Q: The target is limonene-1,2-epoxide hydrolase from Pseudomonadota: MSDTRFNQFKQLIAAWTRKDADAVLAMLHDDVVWHYAAAIAPPARGKAEARAFIERFGSTIAEVNWRIFAHAETADRLFVEGVDEYVTTDGVRVAAPYAGIIEYQGDKIIGWRDYLDRGTVDAIKAGKPYPAQVKELIDRPAA
The starting design is an 80-residue minibinder: SFSAMDKLLSEFSEDQREEFKEVHKDFMKSLRELRKNGKLDKENAKKLAESYKSRLEKFGDKADAVYNFLKGDADFLLYY

Predicted starting complex, target first:
């Protein structure tokens, strides 16, 4: 079996990185449920709410450098471990380790859950030094 | 479009864009202070946005759009 789902997800990351919201949305199912901060925030449901999230993201975050360190897949699910790295519009760099699950129906994403530690993310956003155990997770080679 | 800010600002004059930059900068600074002090929650974010209503009067018929934009930023930062 190939890396079909990983390659599809990399194309989404590329579209996001070049700020092509229409290309990102074209990869989502009409009924997508997107937990962009799983267990922390209410999800974005459907393309209208997904578009609203993408546009709010783009108002706050100027650049992304999302990298995946490990992945595995079934026919309709992709599991990833990576880093949510970005630079805010006011120049602050954030790099937060995360794990994600992406569910597919056909070639469209119908479910998307990103799990991250809120305490770690909040400390990083407050400008605190990165703990050694966080650096160890984010300084790995990309897959 | 990839940015809700770009959509909002497309309808503004140059003077309104400059004023929005200052208002937005001050608002985001105040949100970061709430987070730093462990006080960023729904109630305090709403109170902060409401405290800006008089400053927004200089945007005239666009004041409500600016207010809703600030609320949207606060809601985004509560969770992201």
Where do they meet?

A: The site centres on the target's helix from R51 to T60, with patches around W16, I40 and Y86. The binder presents its N-terminal end, helix 4 with its terminal Y80, and a little of helix 2. All structures and binding effects here are predicted, not measured. Each variant builds on the running best, and its swaps are kept only if it improves on that design.

Q: The first variant is G72D/Y80F. Binder G72 grazes target R56, while binder Y80 packs against the target's F53, F57, I61 and Y86 and hydrogen-bonds to D84 and K125. What's the binding verdict?

A: Unfavorable: much weaker predicted binding. No reliable pose emerges to explain it, though phenylalanine lacks the hydroxyl that presumably bonds to target D84.

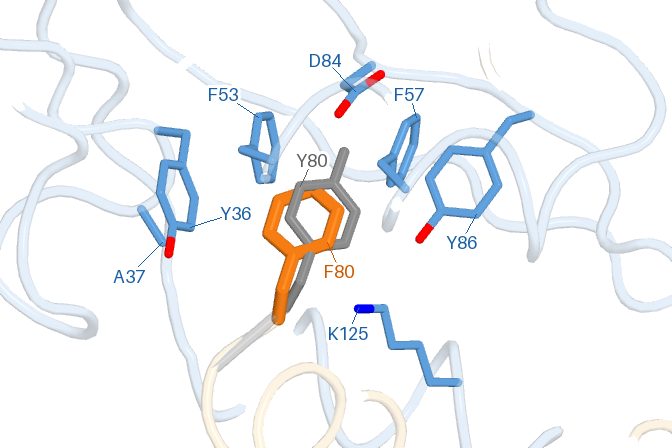
Y80F, with the old side chain gray, the new one orange, and target residues including F53, F57 and D84 blue. The close-ups each come from a single predicted structure, whose polar contacts are dashed; some don't hold up in repeat predictions, and the text doesn't count them.

Q: D73L/Y80H changes that tyrosine again, along with binder D73, which forms a salt bridge with target R56. Is complex formation favored or disfavored?

A: Strongly disfavored in the prediction, again without a dependable pose. The smaller, more polar histidine may suit the aromatic pocket poorly, but the swaps can't be separated.

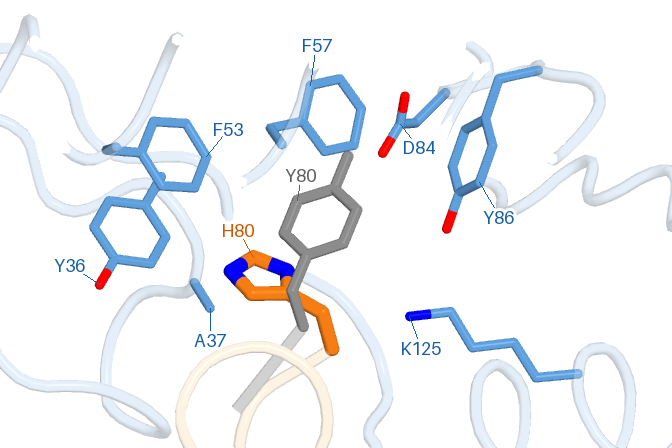
Y80H with the target's F53, F57, D84 and Y86.

Q: S1M/Y80F pairs the phenylalanine with a swap at binder S1, which only brushes target A21, R51 and E55. Is binding stronger or weaker?

A: Weaker, as modelled. Binder M1 still makes little contact. F80 keeps the backbone bond to target K125 and rests against target Y36 and F53, but loses F57, I61, Y86 and the D84 bond. The hydroxyl probably helps seat the ring.

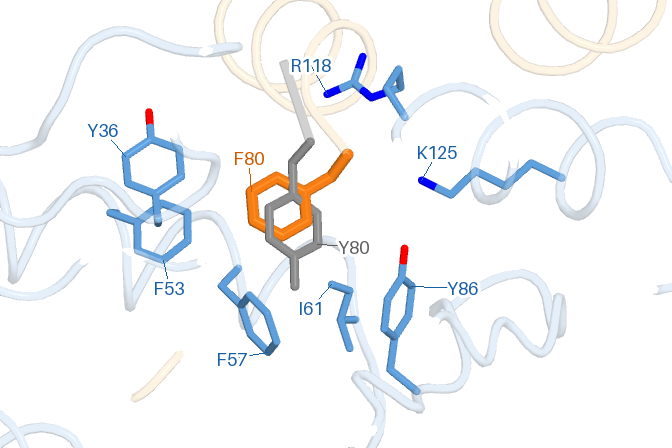
Y80F with the target's Y36, F53 and K125.

Q: In F69V/Y79L, the binder gives up F69, which packs and hydrogen-bonds with target R56, and Y79, which lies on target I40, A41 and P42. Does this outperform the running best?

A: No, it is predicted to underperform badly, leaving the starting design in place. The pose is too uncertain to read, though removing two rings plausibly costs packing surface.

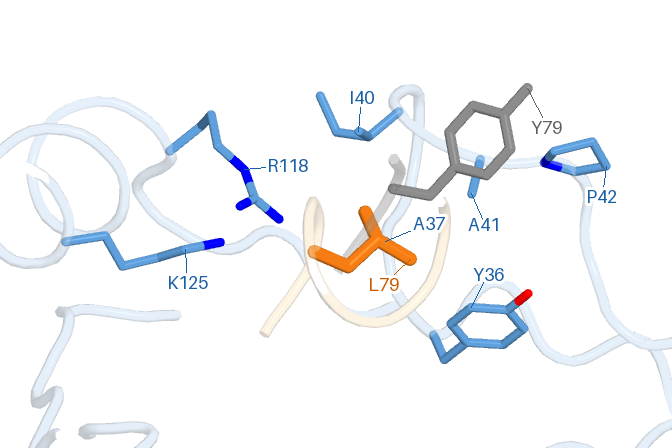
Y79L beside the target's I40, A41 and P42.

Q: Next is F2W/D73I. Binder F2 sits against target W16, K19, A21, I54 and G58, and binder D73 has its salt bridge to target R56. Is binding better, or not?

A: Better, yes, by a large predicted margin, and this becomes the running best. W2 keeps those partners and adds target D20. I73 trades the salt bridge for packing against target S59 and T60. Binder H24 now engages target S59 and T89, and binder M28 reaches target T60, though some contact with target E55 and R56 goes. The broader indole and nonpolar isoleucine probably fit more snugly, but neither can take sole credit.

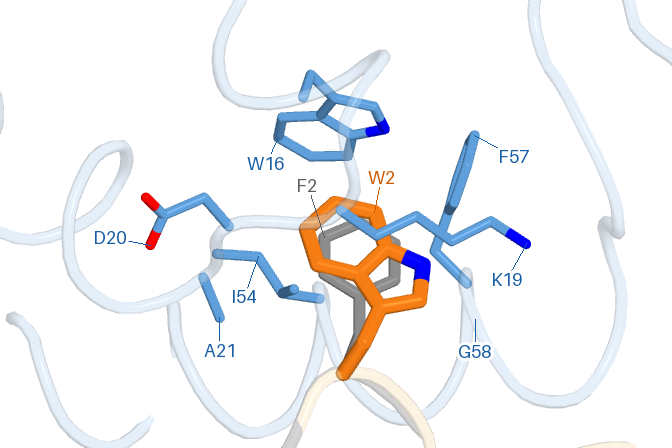
F2W among the target's W16, K19, D20, A21 and I54.

Q: W2H/G72E replaces that tryptophan and binder G72, still just grazing target R56. Is the effect on affinity positive, negative, or null?

A: Negative, and the computed drop is large. Binder E72 packs against target R56, but H2 leaves the tryptophan's patch and merely skims target E55. Histidine is probably too small and polar to anchor there.

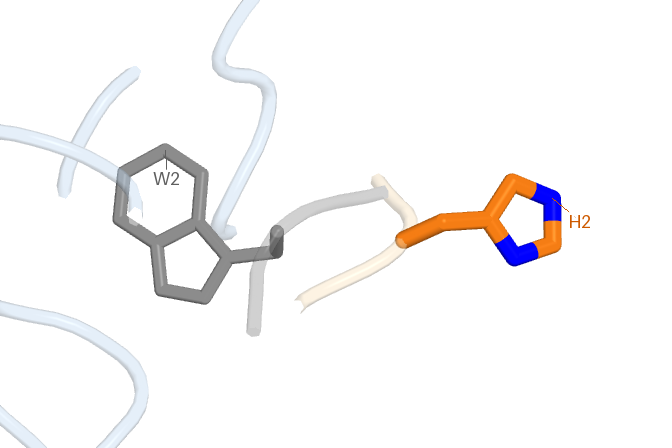
W2H, with the old binder laid onto the new pose and no target residue near enough to draw.

Q: S1R/W2E changes the binder's loosely touching S1 and well-packed W2. What's the verdict?

A: Unfavorable: weaker predicted binding. R1 hardly reaches target D22 and R51, and E2 has no lasting partner. A carboxylate seems ill suited to a largely nonpolar patch beside target D20.

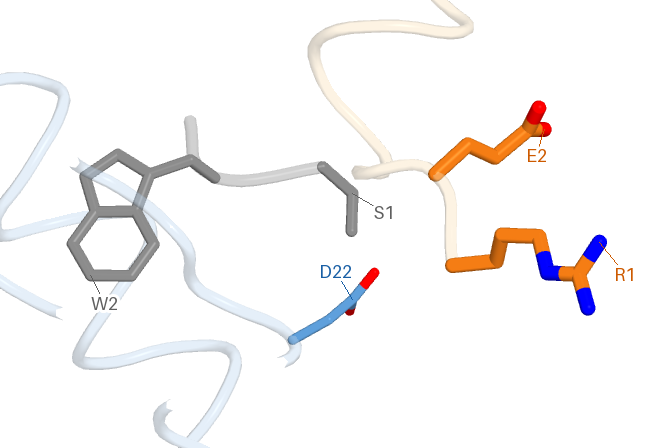
S1R/W2E near target D22, with the old binder laid onto the new pose.

Q: With M5L/K29V, both old contacts are slight: binder M5 with target S59, and binder K29 with target D90. Is complex formation favored?

A: It is predicted to be heavily disfavored. The new residues touch the same partners just as lightly, so local contacts don't explain it. Elsewhere, hydrogen bonds at the binder's N-terminus rearrange and its F76 loses target T60, suggesting a shifted fit.

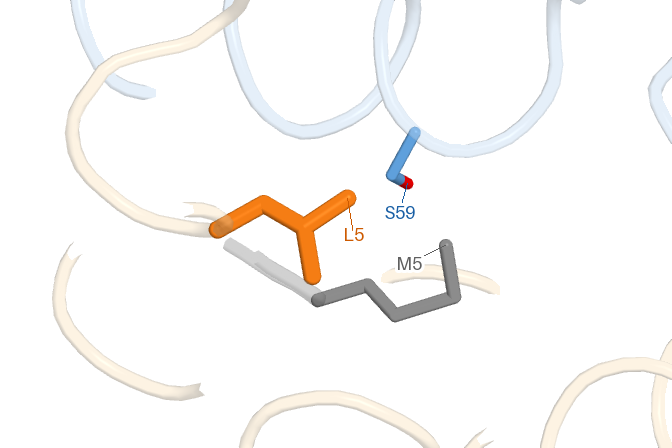
M5L beside target S59.

Q: W2F/Y80F puts phenylalanine in place of binder W2, on the target's W16 patch, and binder Y80, in the pocket by target D84. Stronger or weaker?

A: Much weaker, by prediction. F2 keeps the patch except for target D20. F80 loses the D84 bond and moves onto target A37 and L116. That again suggests the hydroxyl positions the ring, though the smaller ring at position 2 may also cost something.

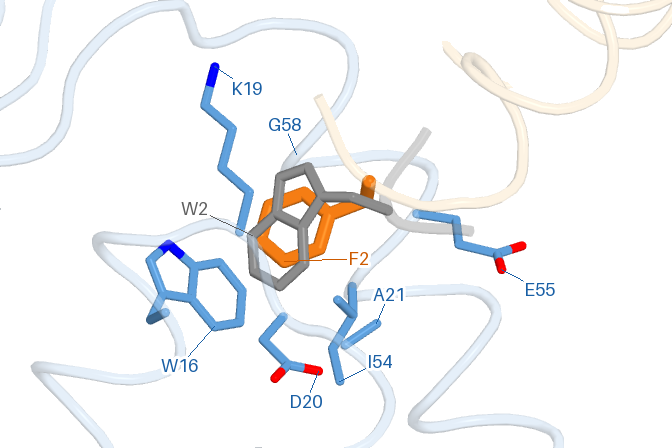
W2F with the target's W16, D20 and I54.

Q: L78N/Y79D alters binder L78, whose backbone bonds to target R118, and Y79, on the target's I40 to P42 loop. Does it outperform the running best?

A: No, it is expected to bind less well. N78 holds no stable contact, and D79 only brushes target I40 and A41. A short, charged side chain probably can't cover this nonpolar loop.

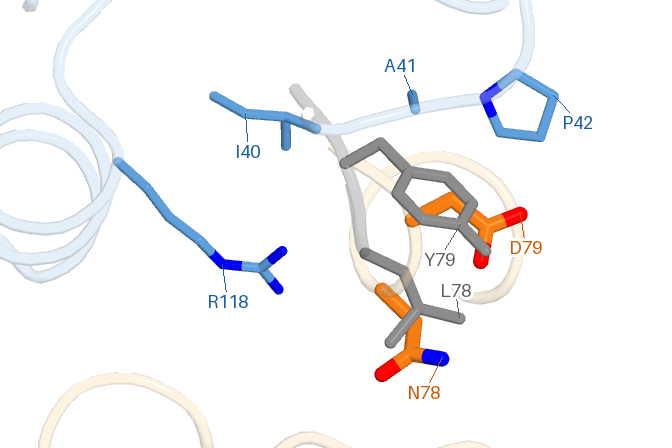
L78N/Y79D with the target's I40, A41, P42 and R118.

Q: S3R/Y79I swaps the same tyrosine, plus binder S3, which touches target G58 and hydrogen-bonds to target S59. Is binding better?

A: No, it's predicted to be far worse. R3 forms a salt bridge with target D22 but approaches the like charge of target R51. I79 gains a backbone bond to target R118, yet covers only A41 of the loop. Being hydrophobic may not be enough to replace a flat ring.

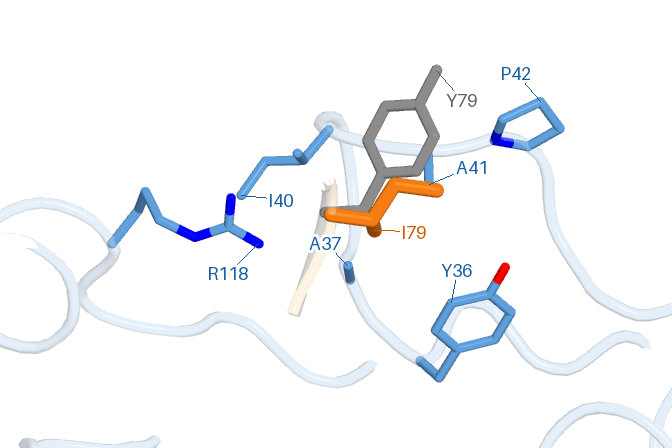
Y79I with the target's I40, A41, P42 and R118.

Q: In M5A/M28L, the old binder M5 skims target S59, and M28 rests against target T60 and D90. Is the effect on affinity positive, negative, or null?

A: Positive in the prediction, so both swaps join the running best. A5 makes a backbone hydrogen bond to target S59, while L28 only brushes target S59, T60 and T89. Binder A4, H24 and R32 gain packing against target E55, S59 and D90, respectively. Shorter side chains may let the helices settle closer, though either swap could be responsible.

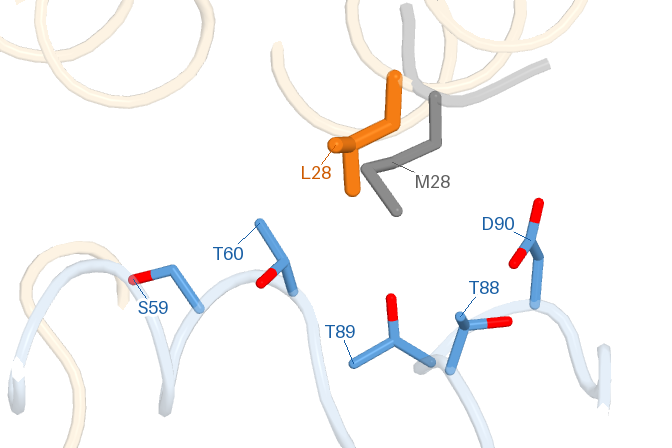
M28L near the target's S59, T60, T89 and D90.

Q: Now A4R/G72Y. Binder A4 nestles against target E55 and makes backbone bonds to it and S59, while binder G72 grazes target R56. What's the binding verdict?

A: Unfavorable: far weaker modelled binding. R4 keeps the bond to target S59 but loses E55, and binder S3 loses its S59 bond. Y72 packs against target R56 and bonds to the backbone of target A52 and R56. The added bulk may disturb the close fit along this helix despite those new bonds.

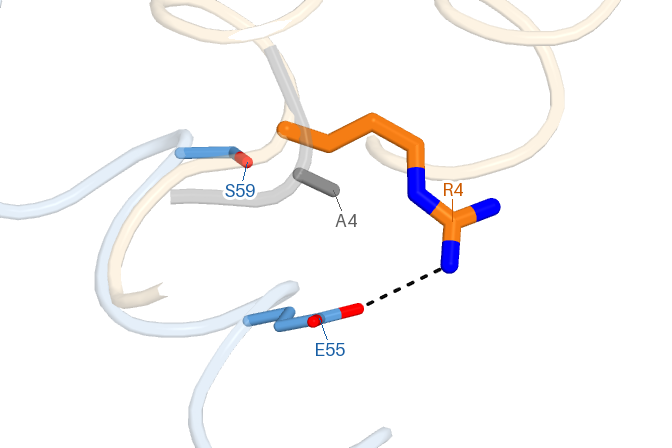
A4R beside the target's E55 and S59.

Q: L9E/E19I changes two binder residues, in helices 1 and 2, with no persistent target contact. Is complex formation favored or disfavored?

A: Neither; predicted binding is about the same, and the running best stays. The new residues don't engage the target either, which is probably why.

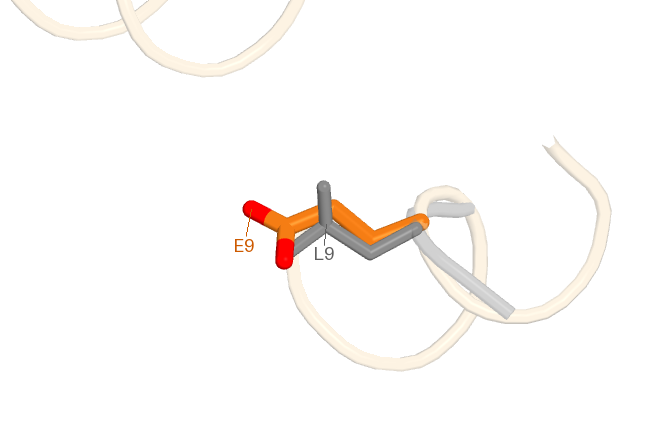
L9E, with no target residue near enough to draw.

Q: A5R/Y80L replaces binder A5, backbone-bonded to target S59, and Y80, in its pocket by target F53, F57 and D84. Stronger or weaker?

A: Far weaker, as computed. R5 leans on target S59 without the bond. L80 keeps the backbone bond to target K125 but shifts onto target A37 and L116. With neither ring nor hydroxyl, leucine likely can't hold the tyrosine's place.

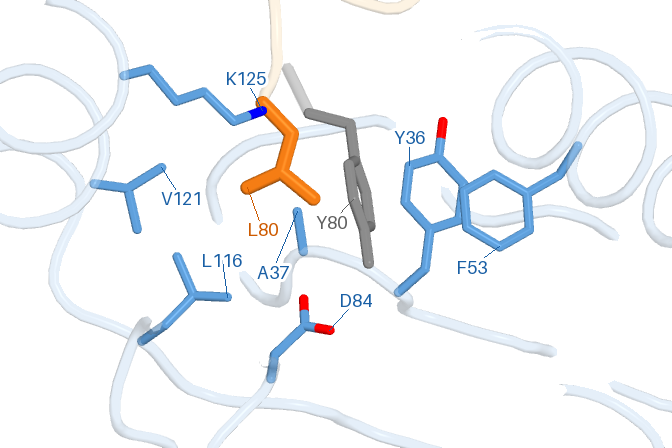
Y80L with the target's A37, D84, L116 and K125.

Q: A5L/F76V changes that alanine and binder F76, which spans target F53, R56, F57, T60 and I61. Does it outperform the running best?

A: No, its predicted binding falls far short. V76 reaches only target F53 and R56, L5 scarcely meets target S59, and binder W2 loses target W16 and D20. Valine is probably too short for this surface, and leucine may unsettle the N-terminus.

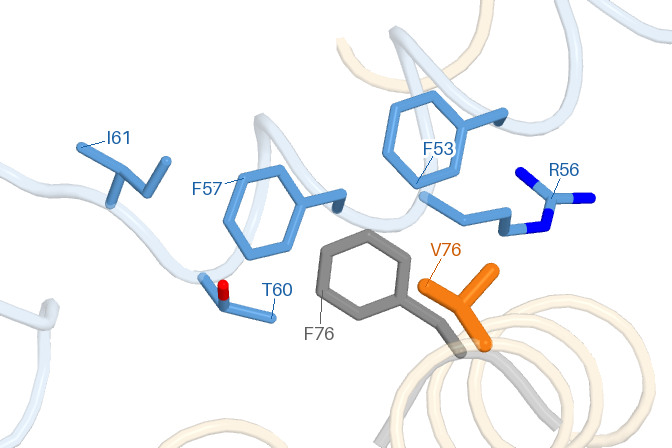
F76V against the target's F53, R56, F57, T60 and I61.

Q: Which design comes out best overall?

A: The one carrying F2W/M5A/M28L/D73I, predicted to bind far better than the start, with a confidently modelled interface: SWSAADKLLSEFSEDQREEFKEVHKDFLKSLRELRKNGKLDKENAKKLAESYKSRLEKFGDKADAVYNFLKGIADFLLYY

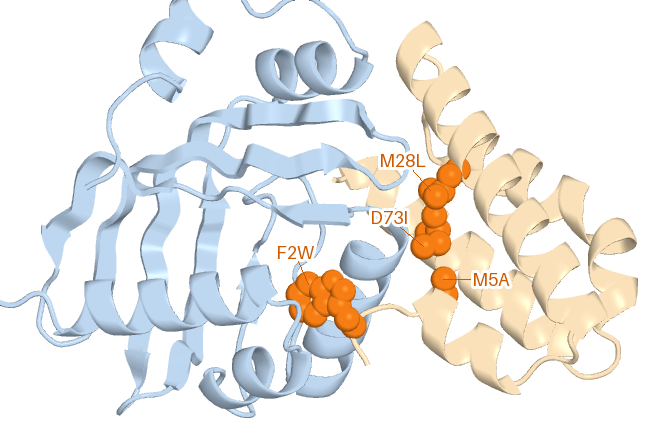
The whole final complex, with the target pale blue, the binder pale orange, and side chains that differ from the start as orange spheres.

Q: So what does this target want from a binder?

A: The predictions favor aromatic anchors at both ends of the binder. Position 2 suits tryptophan, against target W16, A21 and I54. Position 76 suits phenylalanine, across target F53 and F57, and position 79 suits tyrosine, over the target's I40 to P42 loop. Position 80 suits tyrosine too, combining ring packing with a hydrogen bond to target D84.

Around those anchors, they favor small residues at binder positions 3 to 5, hydrogen-bonding to target E55 and S59. The best design also sets I73 against target T60 and H24 against target S59, with salt bridges from its K7 and R32 to target E55 and D90.

They argue against shrinking or charging the anchors, dropping the Y80 hydroxyl, or adding bulk at binder positions 3 to 5 or 72. Since the swaps come in pairs, each single-position preference remains an inference.